Side-chain replacements in a minibinder against a chorismate mutase domain protein

The target is a chorismate mutase domain-containing protein from Actinomycetes, possibly a single domain of it: MTEQEEPAASGAEDDVLAPLRDRLDAGDEQILGLIAQRMETCLEIARLKAEHGIPMMQPSRVGLVVGRARRFAADHGLPEEYLGDLFERIVAETCVQEDVLMAKLGEGSDR

The starting binder has 66 residues: FKPHMTEVDKYSLSQLRIHLRDAERYARKVARAKAEGRSPEEVESHELTLAANKKVAARYIEYFAQ

A model of the two together, with the target as the first chain:
């Protein structure tokens, strides 16, 4: 029986919460991985837009993505403003990184 | 009391505010990095991010000007 290994009171508190903290950590890693994958896809799209002369900013696309996040929140018992604000920030950073990529690829640089 | 724009317009305005705020932030980061003698790579990174935020902000300003 592993409970004979019970440490002092601090160890018992850690044992009670550890499984839930591990689950949070695993979920956080998945979220971070998906955010990174999303950015990689957006940057690939940005390369294609540059090749085909397509504008980087598409306000209707922003509304679609943010609106979808808000609907998801409503459907899953989460606050709509929470997921809406989150995806607004995700979209904003995507736009920045797309333009940084274009600048590095030499759109208008001496290289 | 009531929104003065469509939902797409509301999200676009929120985007503009984010980019203007970040442009101000990165302008300060550029100035600080130069004053502190930070590496050319760090200064360039901040300058690219500043320029990107200004360009995206300008696109949103153009959207509202139509």
């Amino acid at each position: 029986m592993t409970e004979q290994e019970e440490p002092a009171a601090s160890g018992a508190e850690d044992d009670v919460l550890a499984p839930l903290r591990d689950r949070l950590d695993a979920g956080d890693e998945q979220i971070l991985g998906l955010i990174a994958q999303r950015m990689e896809t957006c940057l690939e799209i940005a390369r294609l837009k540059a090749e085909h002369g397509i504008p980087m900013m598409q306000p209707s696309r922003v509304g679609l993505v943010v609106g979808r996040a808000r609907r998801f929140a409503a459907d899953h018992g989460l606050p709509e403003e929470y997921l809406g604000d989150l995806f607004e920030r995700i979209v904003a950073e995507t736009c920045v990184q797309e333009d940084v990529l274009m600048a590095k690829l030499g759109e208008g640089s001496d290289r | 009391f009531k929104p003065h724009m469509t939902e797409v317009d509301k999200y676009s305005l929120s985007q503009l505010r984010i980019h203007l705020r970040d442009a101000e932030r990165y302008a300060r980061k550029v100035a600080r990095a130069k004053a502190e003698g930070r590496s050319p790579e760090e200064v360039e990174s901040h300058e690219l991010t500043l320029a990107a935020n200004k360009k995206v902000a300008a696109r949103y300003i153009e959207y509202f000007a139509q």

The site is mostly helical and spans two stretches of the target, one from Met57 to Arg70 and the other from around Glu88 onward. The binder meets it with two helices. All structures and binding outcomes here come from computer prediction, and none from laboratory measurement. Each mutant is made from and compared with the template, meaning the best design so far.

Q: What happens when binder valine 56, in helix 2, is changed to asparagine?

A: Predicted binding is stronger, and this mutant becomes the template. Val56 rests against target Cys95, whereas Asn56 forms a hydrogen bond with target Asp99. A small amide probably suits a position so close to a carboxylate.

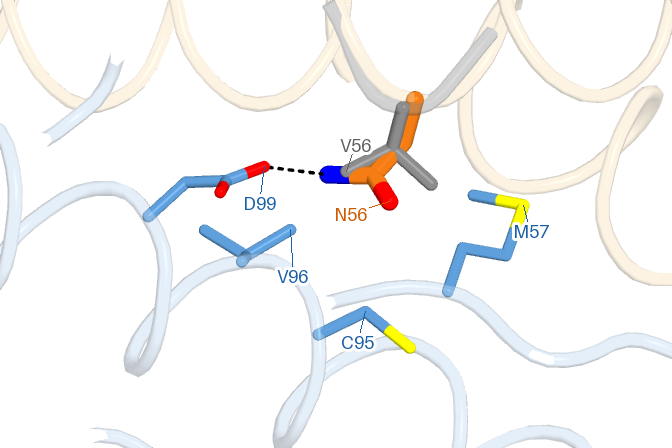
Valine 56 to asparagine, with the old side chain gray, the new one orange, and target Met57, Cys95, Val96 and Asp99 blue. Dashes in these pictures mark polar contacts in a single prediction; a bond that most other predictions lack is treated as absent in the text.

Q: How does changing binder tyrosine 11 to valine, in helix 1, affect the design?

A: The replacement is predicted to improve binding and is kept. Tyr11 lies across target Gly63, Val66, Gly67 and Arg70, while Val11 sits against Val62, Gly63 and Val66. Binder Tyr60 also gains contact with target Pro59. A compact hydrophobic group may let the helices settle together more easily.

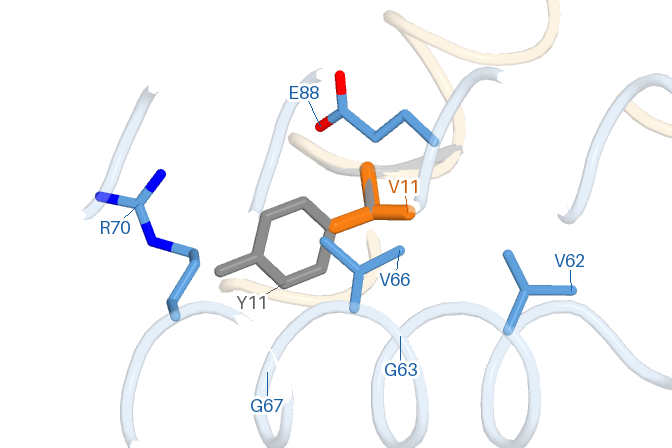
Tyrosine 11 to valine, with target Val62, Gly63, Val66, Gly67 and Arg70.

Q: What is the effect of changing binder glutamate 7 to aspartate, in helix 1?

A: Predicted binding is about the same, so the template keeps Glu7. The glutamate only grazes target Arg70, and the shorter aspartate has no lasting contact, so there seems to be little to lose.

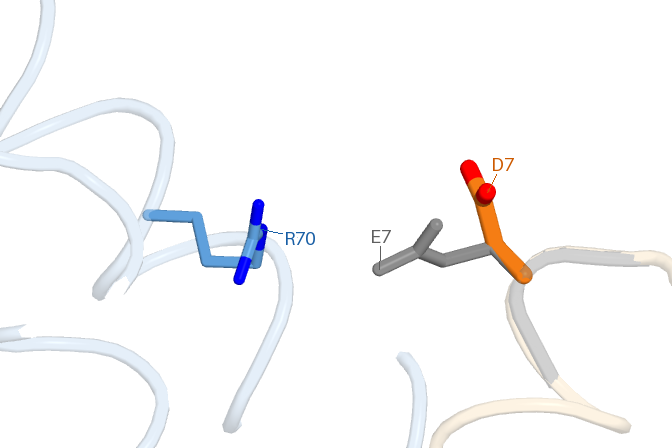
Glutamate 7 to aspartate, with target Arg70.

Q: What follows from changing binder serine 14 to arginine, in helix 1?

A: Predicted binding is stronger, and Arg14 joins the template. Serine hydrogen-bonds to target Glu88; arginine lies along that residue and forms a salt bridge with it. The charge pairing apparently outweighs both the nearby positive charge of target Arg70 and the loss of contacts from binder Val11 to target Val62 and binder Ile18 to target Arg89.

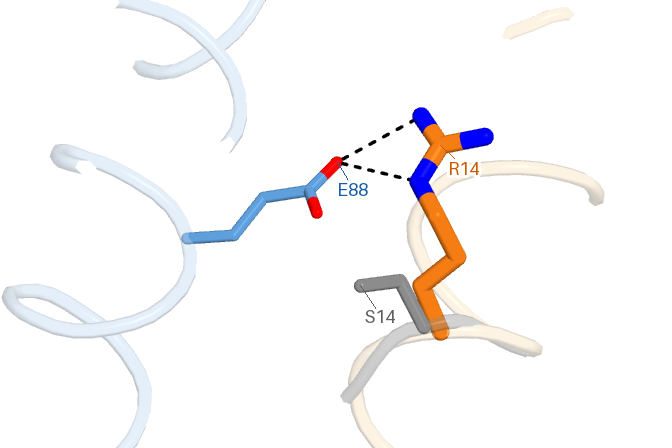
Serine 14 to arginine, with target Glu88.

Q: What if binder helix 2 takes two replacements together, tyrosine 60 to phenylalanine and tyrosine 63 to valine?

A: The pair is predicted to impair binding greatly, and both tyrosines stay. Tyr60 leans on target Met57, but Phe60 merely brushes target Val62. Val63 still touches target Pro59, as Tyr63 does. Losing the Met57 contact may matter, although the effects of the two replacements cannot be separated.

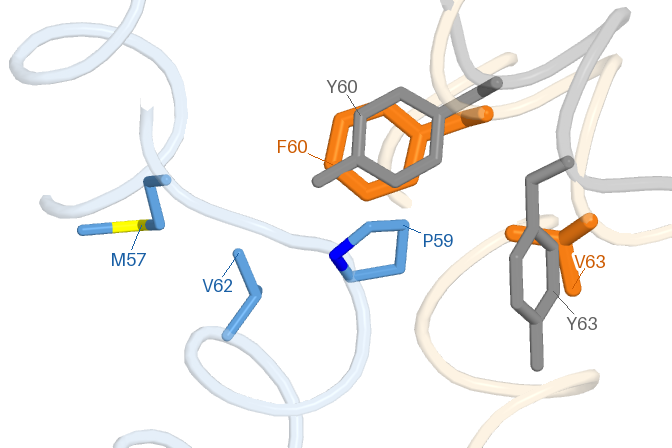
Tyrosine 60 to phenylalanine and tyrosine 63 to valine, with target Met57, Pro59 and Val62.

Q: How does the binder fare on changing alanine 52 to valine, in helix 2?

A: Its predicted binding is far weaker, so Ala52 remains. Alanine touches target Val96, and valine reaches Asp99 and Val100 as well, while binder Asn56 loses contact with target Cys95. The branched side chain probably crowds a close-fitting spot, so extra contacts need not mean a better fit.

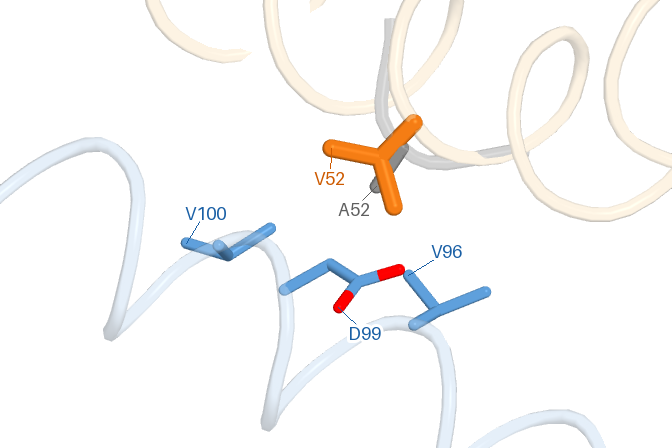
Alanine 52 to valine, with target Val96, Asp99 and Val100.

Q: What does changing binder arginine 14 to tyrosine do?

A: It makes predicted binding much weaker, and Arg14 stays. Tyrosine lies against target Asp85 and Glu88 but cannot form arginine's salt bridge, a likely cost beside acidic residues. Binder Val11 and Gln15 gain contacts, yet binder Arg59 and Tyr60 both lose their packing against target Met57.

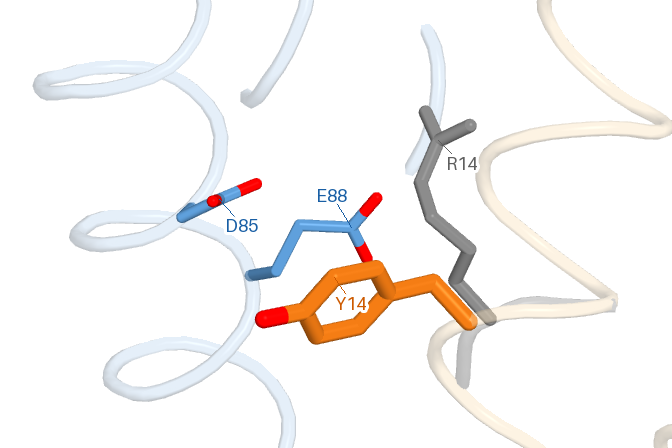
Arginine 14 to tyrosine, with target Asp85 and Glu88.

Q: What comes of changing binder lysine 55 to glutamate, in helix 2?

A: This is predicted to impair binding and is not kept. Lys55 has only glancing contact with target Asp99 and Asp110, and Glu55 with Asp99. Such marginal contacts explain little, though a negative charge near these aspartates may be repelled.

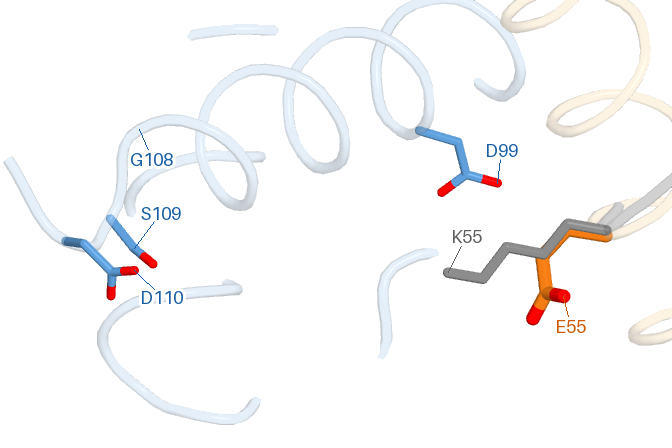
Lysine 55 to glutamate, with target Asp99, Gly108, Ser109 and Asp110.

Q: How does changing binder valine 11 to isoleucine turn out?

A: Predicted binding is essentially unchanged, and the template retains Val11. Both side chains meet target Gly63 and Val66, so the extra carbon seems to be tolerated without adding anything.

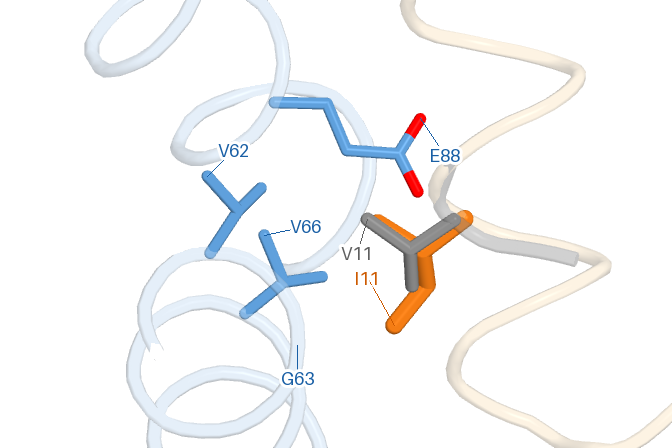
Valine 11 to isoleucine, with target Val62, Gly63, Val66 and Glu88.

Q: What happens on changing binder histidine 19 to tryptophan, in helix 1?

A: Predicted binding is far weaker, so His19 stays. Histidine rests on target Ala92. Tryptophan keeps that contact, hydrogen-bonds to the Ala92 backbone and reaches target Cys95, while binder Gln15 and Ile18 gain contacts too. These gains do not explain the result; the larger ring may simply be hard to accommodate.

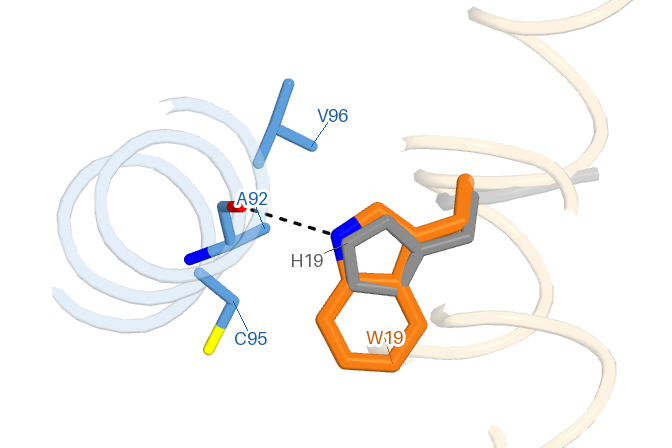
Histidine 19 to tryptophan, with target Ala92, Cys95 and Val96.

Q: What is the result of changing binder alanine 23 to valine, in helix 1?

A: Predicted binding holds about level, and the template is unchanged. Neither residue has a stable contact with the target. Binder Val11 and Ile18 regain contact with target Val62 and Arg89, respectively, without evident benefit.

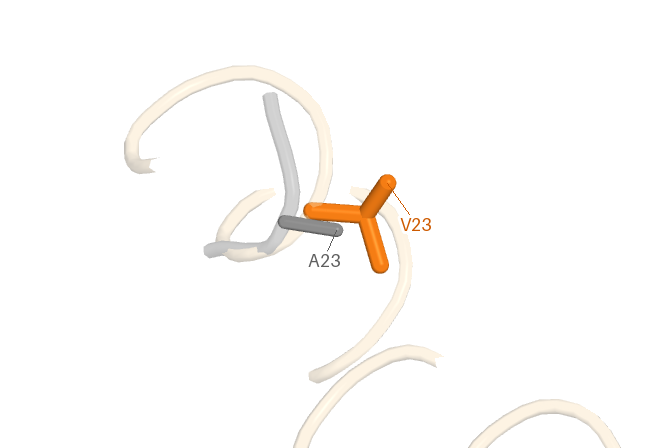
Alanine 23 to valine, with no target residue near enough to draw.

Q: How does the design respond to changing binder valine 8 to phenylalanine, in helix 1?

A: The replacement is predicted to impair binding severely and is dropped. Val8 nestles against target Pro59 and Ser60, whereas Phe8 meets Gly63 instead. The ring is probably too large for the space that valine fills.

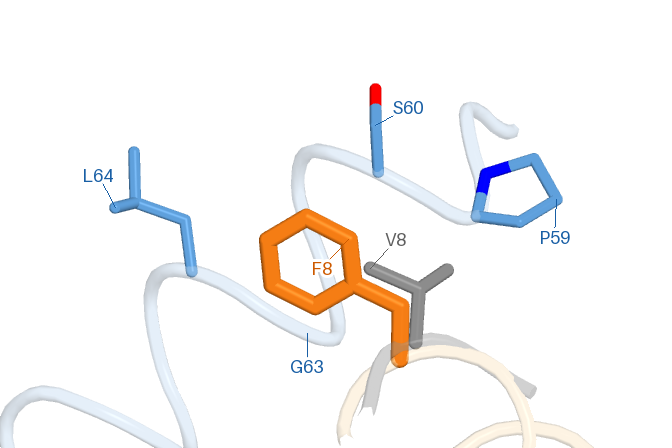
Valine 8 to phenylalanine, with target Pro59, Ser60, Gly63 and Leu64.

Q: What about changing binder alanine 52 to glutamine?

A: Predicted binding is much weaker, and Ala52 is retained. Alanine sits against target Val96, but the mutant cannot be placed reliably on the target, so its contacts are unknown. Together with the valine result, this suggests little room here for a larger side chain, polar or not.

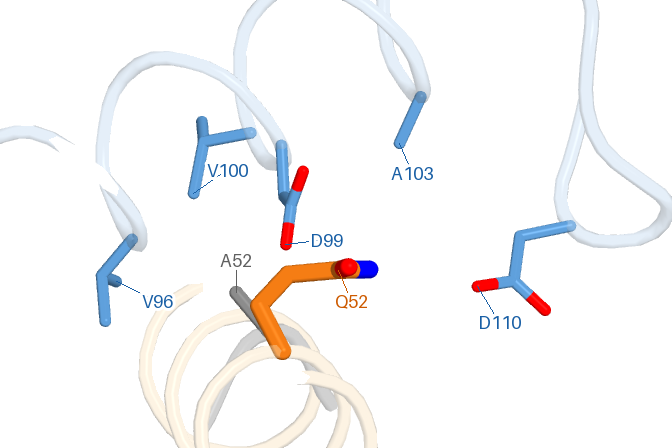
Alanine 52 to glutamine, with target Val96, Asp99, Val100 and Ala103.

Q: What if binder helix 1 takes two replacements together, isoleucine 18 to tyrosine and aspartate 22 to glutamate?

A: The pair is predicted to improve binding, and both enter the template. Ile18 touches target Glu88 and Ala92; Tyr18 lies against Arg89 and Ala92 and hydrogen-bonds to Arg89. Binder Asp22 has a salt bridge to that arginine, while Glu22 has no persistent target contact. Binder Val11 gains contact with target Glu88, and binder Gln15 loses its packing on target Ala92. Tyrosine may more than compensate for the lost bridge, but neither replacement is tested alone.

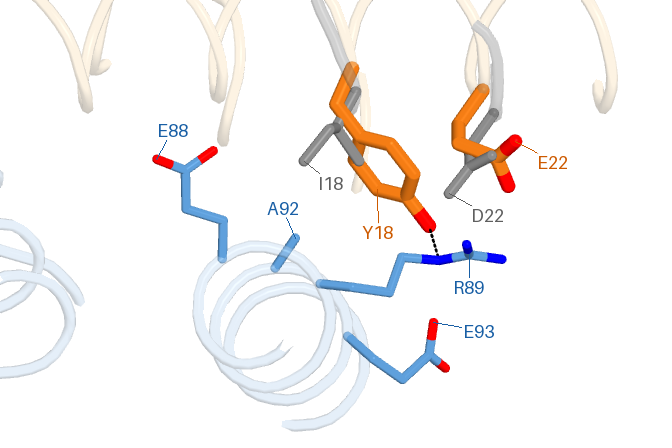
Isoleucine 18 to tyrosine and aspartate 22 to glutamate, with target Glu88, Arg89, Ala92 and Glu93.

Q: What follows from changing binder glutamine 15 to asparagine, in helix 1?

A: Predicted binding becomes far weaker, so Gln15 stays. Glutamine touches target Val62 and hydrogen-bonds to the backbone of target Glu88. Asparagine only skims those residues and Ala92, and binder Val8 loses contact with target Ser60. Being one carbon shorter, it probably cannot carry its amide far enough.

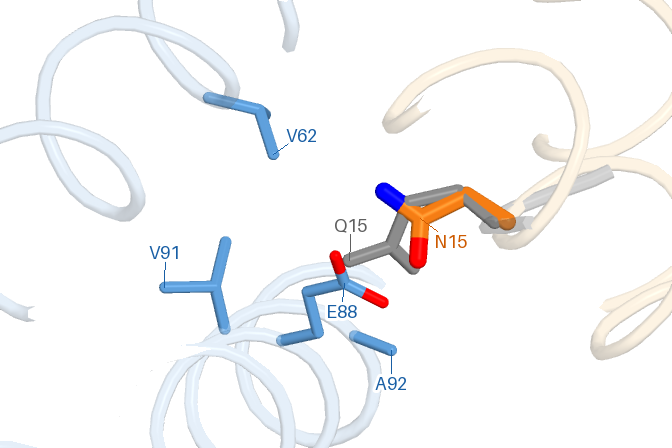
Glutamine 15 to asparagine, with target Val62, Glu88, Val91 and Ala92.

Q: What does changing binder glutamate 44 to methionine, in helix 2, do?

A: It leaves predicted binding much as it is, and the template keeps Glu44. The glutamate sits near the similarly charged target Glu107, while methionine makes no consistent contact. Any repulsion there appears to cost little.

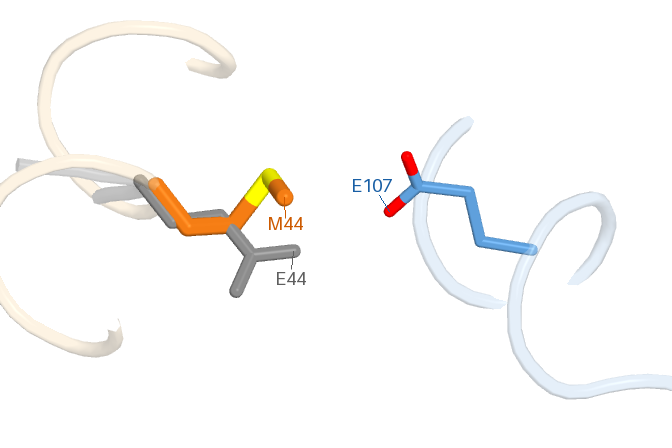
Glutamate 44 to methionine, with target Glu107.

The best design overall carries the new residues Val11, Arg14, Tyr18, Glu22 and Asn56. Its predicted binding is far stronger than that of the starting binder, and its interface is modelled with confidence.

Its sequence is: FKPHMTEVDKVSLRQLRYHLREAERYARKVARAKAEGRSPEEVESHELTLAANKKNAARYIEYFAQ

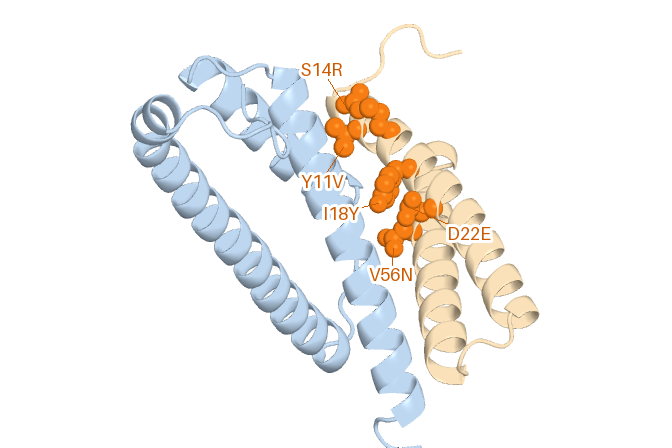
The final complex, with the target pale blue, the binder pale orange and the side chains that differ from the start as orange spheres.

On binder helix 1, the predictions favor compact hydrophobic side chains: valine at 8 against target Pro59 and Ser60, and valine or isoleucine at 11 against target Val66. Around target Glu88 they favor long polar ones, with arginine at 14 pairing with its charge and glutamine at 15 reaching its backbone. Binder His19 and Tyr18 cover target Ala92, and the tyrosine, favored in combination with binder Glu22, also engages target Arg89.

On helix 2, they favor a small alanine at 52 against target Val96 and a hydrogen-bonding asparagine at 56 beside target Asp99. Binder Arg59 forms a salt bridge to that aspartate, though it is never varied. The tyrosines at 60 and 63 are best kept together over target Met57 and Pro59.

The predictions argue against aromatic rings at binder positions 8, 11 and 14, tryptophan at 19, a shorter amide at 15, added bulk at 52 and a negative charge at 55.